# Recognition of a DUF6036 Domain by a Small Three-Helix, Three-Strand Binder

The target is a DUF6036 domain-containing protein from Candidatus Hydrogenisulfobacillus filiaventi, and the binder is a 64-residue miniprotein. Every structure and every outcome described here comes from computation, not from measurement, so whether any of these designs really binds is unknown.

Target sequence: MTHLGFPDQEAVLDALRAWDAAEEWPSGAHAIIVLMGASALPFYLGRSARSTEDIDALLRTSDALPDRLRQIAERLGLSFRAEGVAWLPAGWEERARWSPARFEHLTVGWLDPIDWIVSKLGRWQKQDPEDALSVARLVDAVELRRRVLNALPDYVGDPRWIAWAWRDLAEALGLPQEMWRLDRPQDE

Starting binder sequence: MIEKAYEKFKKVFSDKNFKLEDGKVYNVSDDGDGDYYLLLDEEKLAKLKEDGDEDLLDFLFEDD

Folding the sequences together gives this model.
């Protein structure tokens, strides 16, 4: 199957519209889609970002979806993740941003940009630093640092990884040196 | 010194992959391709010391 990539908002939304139009949807079935990963970048940056091969998203459904509908999603490039896999700050659901686009079965949104950046610090590989820096320039650095600190107790790995990743981001942003350290997980 | 840090990274962050090459420690992507992220070299170490980042310096030099 041809992978066309997803370089902008329209490409992402068109794939979701194609999935929404599938005849396999049960009557009254609904799915909430929250974009994450690189597929969210066009929505933060307002323009085309680097193209991504898949649309990574969190999926919440009213009922179990038919296998055929899930197979159609996979062919369209939709890659669904369980909510517990990503490191996300508490309250991320309330902060999510929602597309005004109309769908019959879908409600489509993406993570708040600060929550998205937090999720990148946990992996911090390949393009993550450059992608996170691009988005971090658009947000309040004090609020970003506070959100990282508040989310840190829920990070499953060693928190010193987050301290390392944060220092790289804060330095690249040009923040004052007193902000380069996560002094204590509970301090603020 | 960098070699000791490399072993510490591997020990503490066992869920991630690392490479030591030419005195530099890299985080390696899950697929093991050529996509590396520089974590530590002599220049970064010098900056940590100059800045007095006690938490990260303790991580690098503590005997665990």
């Amino acid at each position: 199957m041809t992978h066309l990539g997803f370089p902008d908002q329209e490409a992402v939304l068109d794939a979701l519209r194609a999935w929404d139009a599938a005849e396999e949807w049960p009557s009254g079935a609904h799915a909430i889609i929250v974009l994450m990963g690189a597929s969210a970048l066009p929505f933060y940056l307002g323009r085309s970002a680097r193209s991504t091969e898949d649309i990574d998203a969190l999926l919440r459904t009213s009922d179990a979806l038919p296998d055929r509908l899930r197979q159609i999603a996979e062919r369209l490039g939709l890659s669904f993740r369980a909510e517990g896999v990503a490191w996300l700050p508490a309250g991320w659901e309330e902060r999510a941003r929602w597309s005004p686009a109309r769908f019959e079965h879908l409600t489509v949104g993406w993570l708040d940009p600060i929550d998205w950046i937090v999720s990148k610090l946990g992996r911090w590989q390949k393009q993550d630093p450059e992608d996170a820096l691009s988005v971090a320039r658009l947000v309040d650095a004090v609020e970003l640092r506070r959100r990282v600190l508040n989310a840190l107790p829920d990070y499953v790995g060693d928190p010193r990884w987050i301290a390392w990743a944060w220092r790289d981001l804060a330095e690249a942003l040009g923040l004052p040196q007193e902000m380069w350290r996560l002094d204590r997980p509970q301090d603020e | 010194m960098i070699e000791k840090a490399y072993e510490k990274f591997k020990k503490v962050f066992s869920d991630k992959n690392f490479k030591l090459e030419d005195g530099k420690v890299y985080n390696v992507s899950d697929d093991g391709d050529g996509d590396y992220y520089l974590l530590l070299d002599e220049e970064k170490l010098a900056k940590l010391k100059e800045d007095g980042d006690e938490d990260l310096l303790d991580f690098l030099f503590e005997d665990d």

The site combines target helices with nearby loops. Two tryptophans, Trp161 and Trp164, offer broad aromatic surfaces. Around them lie basic residues (Arg160, Arg167, Arg181, and Lys126 in a loop) and acidic ones (Asp158, Asp168, Glu171). In the starting model, the binder sets Phe9, Leu40, Leu48, Leu56 and Leu60 against Trp164, and Phe13, Lys16, Phe18, Asn27 and Leu39 against Trp161. Charged binder residues pair with the target's charges around this center.

Each step below is compared with the parent sequence, meaning the best-ranked design so far.

## Helix 1, the first strands and the Lys126 loop

The first step makes four changes: p.Val12Trp, p.Lys16Phe, p.Ser29Leu and p.Asp30Tyr. In the parent sequence, Val12 on helix 1 packs on target Asp158. Lys16, in the loop after it, hydrogen-bonds to the backbone of Gly122 and lies on Trp161. Ser29 rests on Lys126, and its neighbor Asp30 only grazes Gln125. What the four changes do together, basically, is reduce predicted binding by a large margin, so the starting design remains the parent. The model finds no trustworthy placement for the variant, which leaves no new contacts to interpret and no way to apportion the loss.

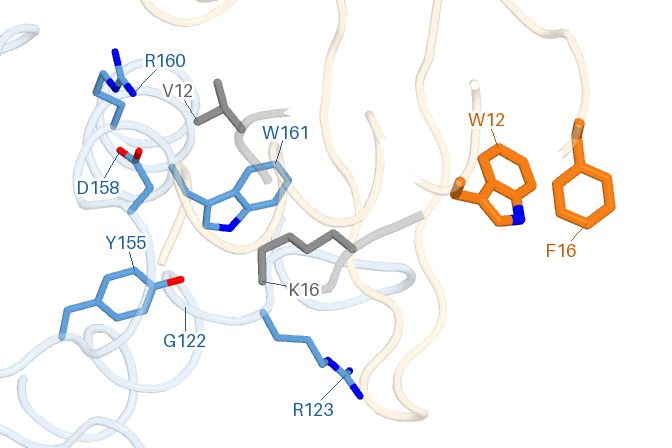
Val12Trp and Lys16Phe (orange) over the old side chains (gray), laid onto the earlier design's pose, with target residues including Asp158, Arg160 and Trp161 in blue. These views use one predicted model apiece and draw its polar contacts as dashes; the text follows the consensus of the predictions, so the two can differ.

The next step takes one of those positions alone: p.Ser29Ala. Ser29 sits in the loop after strand 2 and packs on Lys126. After the change, the binder is predicted to hold on to the target far more loosely than the parent sequence does, and the serine stays. Again no reliable pose emerges. The change removes only a hydroxyl group, for which the parent model shows no hydrogen bond to the target, so the contacts do not explain so large an effect.

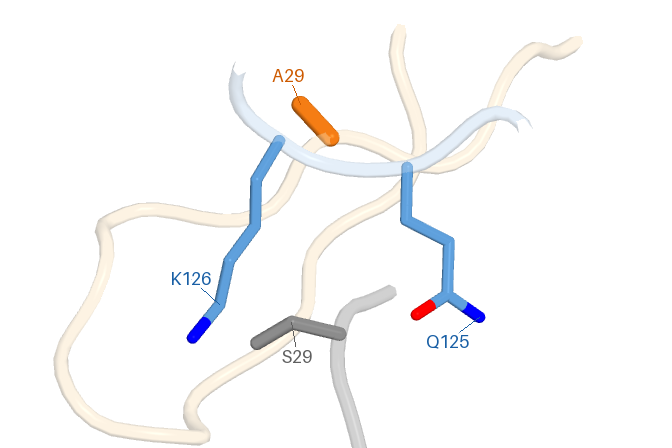
Ser29Ala laid onto the earlier design's pose, near target residues Gln125 and Lys126.

Four changes follow: p.Val12Ile, p.Lys16Arg, p.Phe18Tyr and p.Tyr37Asp. Val12 and Lys16 have the contacts already described, and Phe18 on strand 1 packs on Trp161. Tyr37 on strand 3 packs on Trp124, Pro129 and Asp168, and hydrogen-bonds to Trp124 and Asp168. Entry note: this combined variant is predicted to bind the target less tightly than the parent sequence, a plain loss, and it is set aside. Its pose is not dependable. One possible factor is that Tyr37Asp brings a negative charge near Asp168 while removing an aromatic ring, but the step does not isolate it.

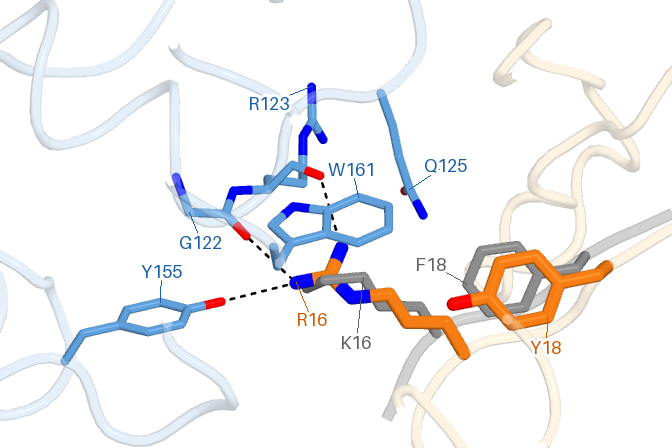
Lys16Arg and Phe18Tyr, with target residues including Gly122, Tyr155 and Trp161.

## The loop facing Arg167 and Arg181

Here a single change, p.Asp53Gly, falls in the loop between helices 2 and 3. Asp53 forms a salt bridge with Arg167 and packs on Arg181. Applied to this binder, the change is predicted to be beneficial for binding the target, by a plain margin, and it is carried forward. Gly53 keeps only a slight contact with Arg167. Elsewhere, Asp55 now packs on Arg181 and forms a salt bridge with it, while Asp51 exchanges its salt bridge with Arg167 for a backbone hydrogen bond to the same residue. The salt bridge from Lys47 to Glu171 disappears. A likely reading is that neighboring acids can serve these arginines, making a charge at position 53 dispensable.

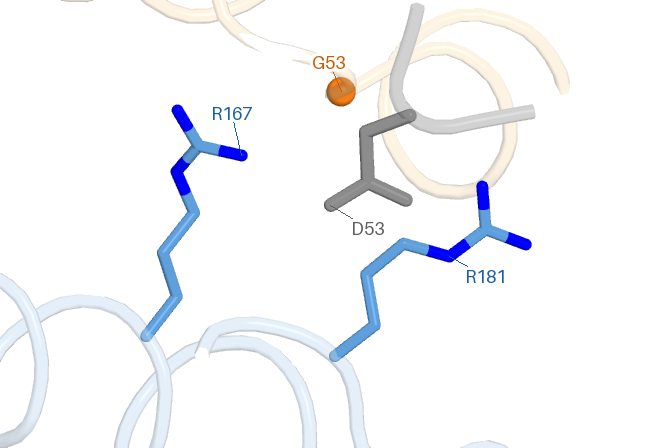
Asp53Gly beside target residues Arg167 and Arg181.

## The Lys126 loop again

With Gly53 in place, p.Ser29Ala is tried once more. Ser29 still packs on Lys126. Were the binder to take on this change, the predicted result would be a large loss of binding, so the parent sequence is kept. The model again gives no dependable pose, and the contacts still offer no explanation.

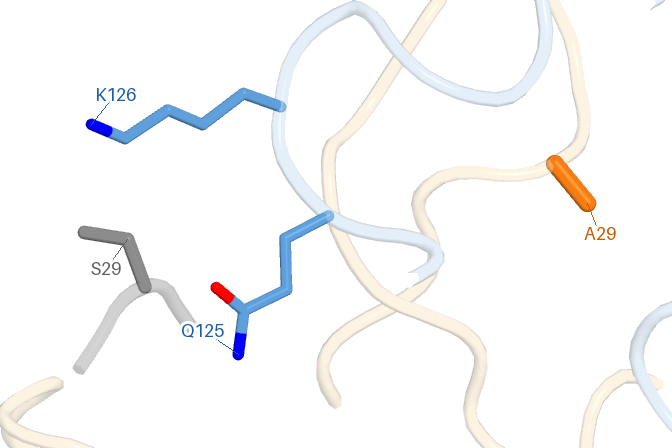
Ser29Ala on the Gly53 parent, laid onto the earlier design's pose near Gln125 and Lys126.

Two residues along, the next change is p.Asp31Gln. Asp31 forms a salt bridge with Lys126. What the change does, basically, is reduce predicted binding severely, and Asp31 is retained. No firm pose is available for the glutamine. The likely reason is charge: glutamine is polar but neutral, so it cannot form a salt bridge with the lysine.

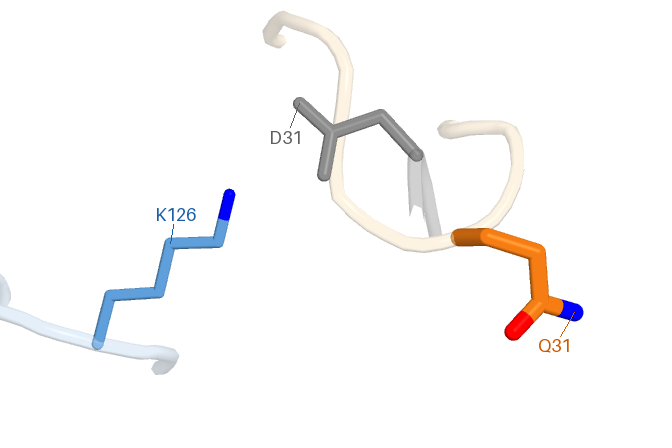
Asp31Gln facing target residue Lys126.

## The end of helix 2

Attention returns to the loop after helix 2 with p.Gly52Asp. Gly52 makes only light contact with Arg167 and Arg181. After the change, the binder is expected to hold on to the target much more loosely than the parent sequence does, and the glycine stays. The pose is too uncertain to show what Asp52 touches. Charge alone would suggest that an acid suits two nearby arginines, so this result remains unexplained.

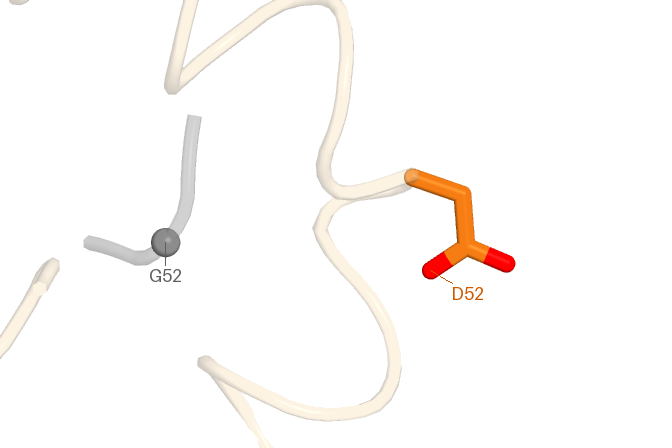
Gly52Asp laid onto the earlier design's pose, with no target residue close enough to be drawn.

Two changes come together next: p.Asp51Glu and p.Glu62Lys. Asp51 makes a backbone hydrogen bond to Arg167 and packs on Gln177 and Trp180. Glu62, near the end of the chain, has no steady contact with the target. Entry note: the double variant is predicted to bind the target more tightly than the parent sequence, a plain gain, and both changes are carried forward. Glu51 still packs on Trp180 but lies near the like-charged Glu171, while Lys62 remains without steady contact. The salt bridge between Lys47 and Glu171 returns, which may help offset that repulsion. The two changes cannot be credited separately.

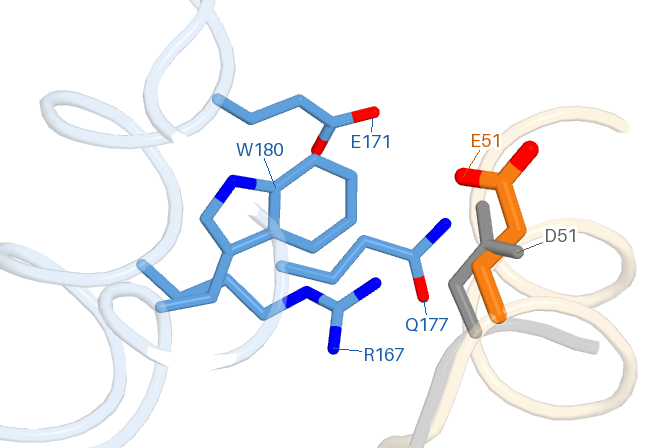
Asp51Glu near target residues Arg167, Glu171, Gln177 and Trp180.

## Aromatic and polar contacts across the site

This step combines p.Val12Trp, p.Lys16Val, p.Tyr37Trp and p.Phe59Trp. Val12 packs on Asp158, and Lys16 hydrogen-bonds to the backbone of Gly122 and packs on Trp161. Tyr37 packs on Trp124, Pro129 and Asp168 and hydrogen-bonds to Asp168, while Phe59 on helix 3 packs on Arg160. Applied to this binder, the set is predicted to be strongly detrimental to binding the target, and none of it is kept. Trp12 moves to Arg160, and Val16 just grazes Gln125. Trp37 keeps Pro129 and the hydrogen bond to Asp168 but loses Trp124. Trp59 touches both Arg160 and Trp164. Larger aromatic rings evidently do not guarantee a better predicted fit, though the damaging change cannot be singled out.

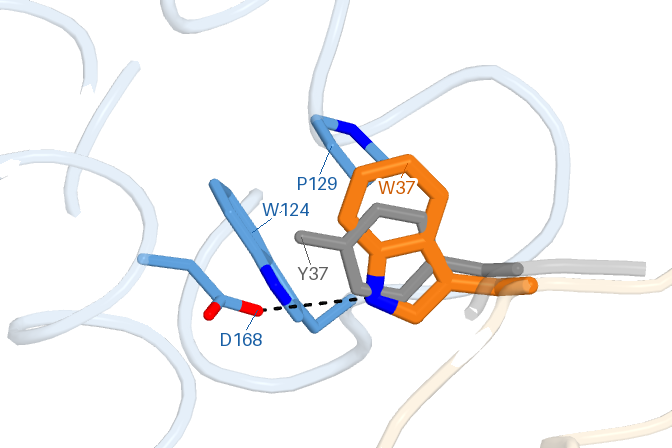
Tyr37Trp near target residues Trp124, Pro129 and Asp168.

Another group follows: p.Val12His, p.Asn27Leu, p.Leu48Gln and p.Phe59Trp. Val12 and Phe59 have the contacts just given. Asn27 on strand 2 hydrogen-bonds to the backbone of Trp124 and packs on Trp161; Leu48 on helix 2 packs on Trp164 and Arg167. Were the binder to take on all four, the predicted result would be a large loss of binding, so the parent is unchanged. His12 packs on and hydrogen-bonds to Arg160, Leu27 packs on Gln125 and Trp161, and Gln48 hydrogen-bonds to Glu171. Trp59 shifts to Ala163, Arg167 and Arg181. Ser29 loses Lys126, and Tyr37 loses Trp124. New polar contacts apparently do not make up for what is lost, but the cause is shared among four changes.

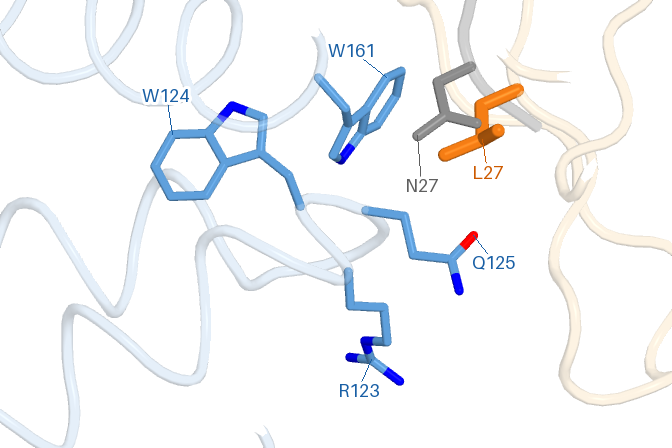
Asn27Leu near target residues Arg123, Trp124, Gln125 and Trp161.

## Helix 2 and the Trp164 surface

Four changes now fall in or beside helix 2: p.Leu40Ile, p.Lys44Leu, p.Lys47Pro and p.Leu48Pro. Leu40 packs on Trp164, as does Leu48, which also reaches Arg167. Lys44 forms a salt bridge with Asp168, and Lys47 does the same with Glu171. What this set does, basically, is sharply reduce predicted binding, and it is dropped. No reliable pose results. Losing two positive charges that face target acids is a plausible contributor, though not an isolated one.

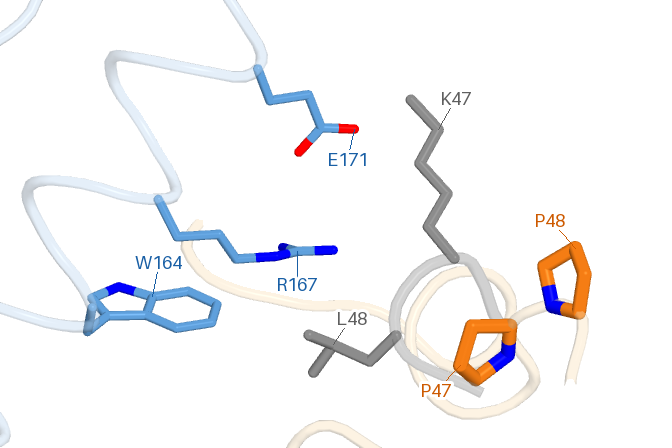
Lys47Pro and Leu48Pro near target residues Trp164, Arg167 and Glu171.

The following pair is p.Phe9Trp and p.Asp31Ser. Phe9 on helix 1 packs on Trp164, and Asp31 forms its salt bridge with Lys126. After both changes, the binder is predicted to hold on to the target far more loosely than the parent sequence does, and both original residues remain. The pose cannot be trusted. Serine, like glutamine before it, lacks the charge to pair with Lys126, which may account for part of the loss; the role of Trp9 stays unresolved.

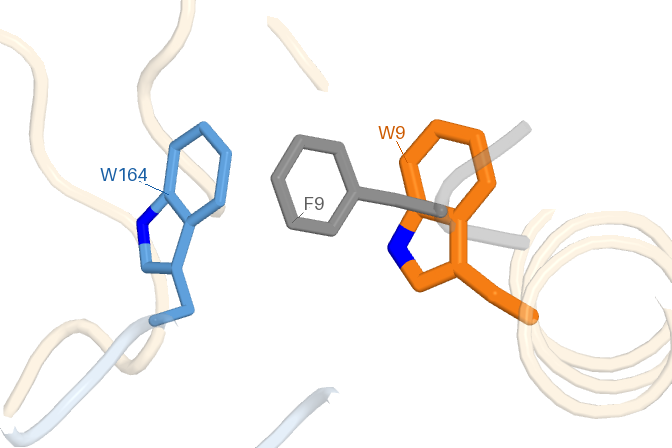
Phe9Trp laid onto the earlier design's pose, near target residue Trp164.

## Positions beside the contact surface

Four changes come next at residues without steady target contact: p.Ser14Pro, p.Asp33Ser, p.Tyr36Lys and p.Glu50Lys. Entry note: this variant is predicted to bind the target more tightly than the parent sequence, a plain gain, and all four changes are carried forward. None of the new residues gains a steady contact. Around them, Val12 adds Arg160, Asn27 hydrogen-bonds to Gln125, and Phe59 packs on Trp164. Lys16 loses its hydrogen bond to Gly122, and Glu54 loses a salt bridge with Arg181. The set makes an acidic binder less negative, but the contacts do not show whether that matters, or which change does.

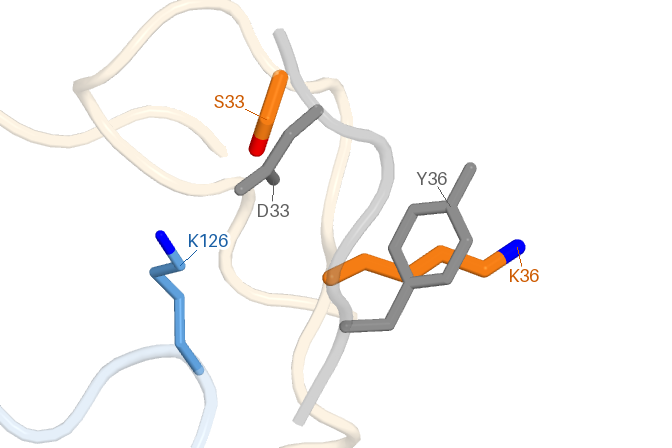
Asp33Ser and Tyr36Lys, with target residue Lys126.

## Around Trp164, and Ser29 once more

On this new parent, p.Leu48Ser is tested alone. Leu48 packs on Trp164. Applied to this binder, the change is predicted to be highly detrimental to binding the target, and the leucine is kept. Ser48 hydrogen-bonds to Arg167 but no longer packs on Trp164. Backbone hydrogen bonds from Glu51 and Gly52 to Arg167 vanish, as does Ser29's contact with Lys126. The likely reason is that a small polar side chain cannot replace leucine's greasy bulk against tryptophan.

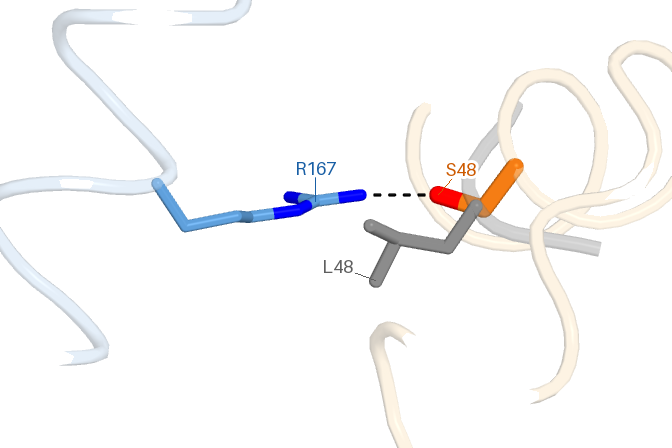
Leu48Ser near target residue Arg167, with the old binder laid onto the new pose.

The change p.Ser29Ala returns on this parent, where Ser29 packs on Lys126 as before. Were the binder to take it on, the predicted result would be almost no change in binding, and the parent sequence keeps its serine. Ala29 also packs on Lys126, although Asn27 loses its hydrogen bond to Gln125. The cost of this change seems to depend on the rest of the sequence, for reasons the contacts do not reveal.

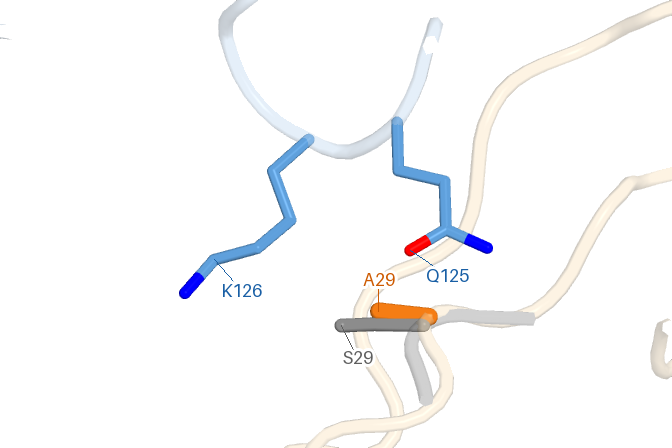
Ser29Ala on the later parent, near target residues Gln125 and Lys126.

Phe9 is then cut back by p.Phe9Ala. The phenylalanine packs on Trp164. What the change does, basically, is greatly reduce predicted binding, so Phe9 remains. Ala9 has no steady target contact, and a regained hydrogen bond from Lys16 to the backbone of Gly122 does not compensate. Losing the aromatic bulk against Trp164 is the likely reason.

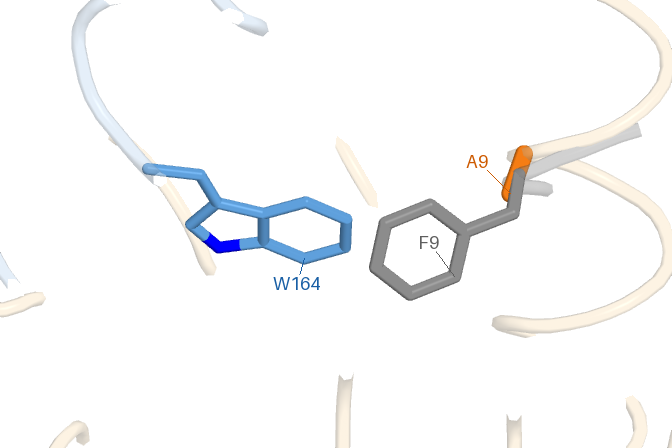
Phe9Ala near target residue Trp164.

A further step pairs p.Phe9Tyr with p.Leu60Tyr. Phe9 and Leu60, the latter on helix 3, both pack on Trp164. After these changes, the binder is predicted to hold on to the target far more loosely than the parent sequence does, and neither is adopted. With no dependable pose, the contacts cannot explain the loss; added polarity at this greasy surface is one possibility.

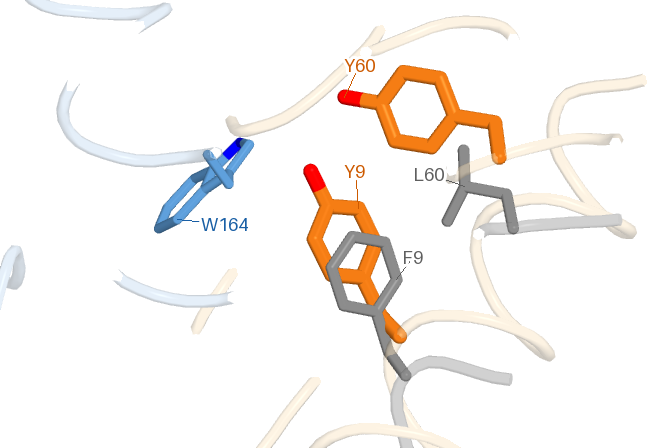
Phe9Tyr and Leu60Tyr near target residue Trp164.

## The resulting interface and its lessons

The best-ranked design is the parent sequence left standing after these steps. It carries Asp53Gly, Asp51Glu, Glu62Lys, Ser14Pro, Asp33Ser, Tyr36Lys and Glu50Lys, and its predicted binding is far better than the starting design's.

Final binder sequence: MIEKAYEKFKKVFPDKNFKLEDGKVYNVSDDGSGDKYLLLDEEKLAKLKKEGGEDLLDFLFKDD

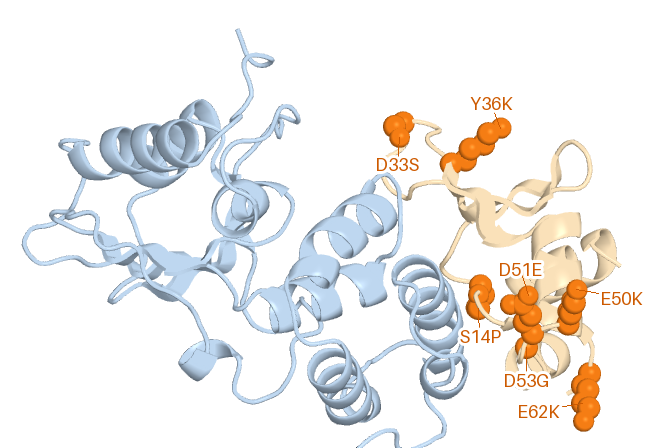
The whole final complex, with the target in pale blue, the binder in pale orange, and the side chains that differ from the start as orange spheres.

The predictions favor a greasy center. Trp164 wants Phe9 and Leu48: each proves costly to cut back on its own, to alanine and serine respectively. Leu40, Leu56, Phe59 and Leu60 complete that surface in the model, while Phe13, Phe18 and Leu39 cover Trp161. Tyr37 adds an aromatic ring beside Trp124 and Pro129 and a hydrogen bond to Asp168; its replacements fare worse, but only in mixed sets.

Around this center, charge should match charge. Asp31 suits Lys126, and its neutral replacement by glutamine alone is strongly disfavored. Lys44 and Lys47 face Asp168 and Glu171, and are best kept positive, although their replacement was tested only in company. Near Arg167 and Arg181, more acid is not always better: glycine is favored at 53, and aspartate is disfavored at 52. Glu51 arrives together with Lys62, so its own value is uncertain.

What to avoid, then, is polar or shortened side chains against Trp164, loss of charge opposite Lys126, and the assumption that a bigger ring or an extra hydrogen bond must help. Ser29 calls for caution of another kind, since alanine there is predicted to be very costly in two parents and nearly neutral in a third. Residues outside the contact surface also deserve attention, because a group of four such changes improves the prediction without touching the target.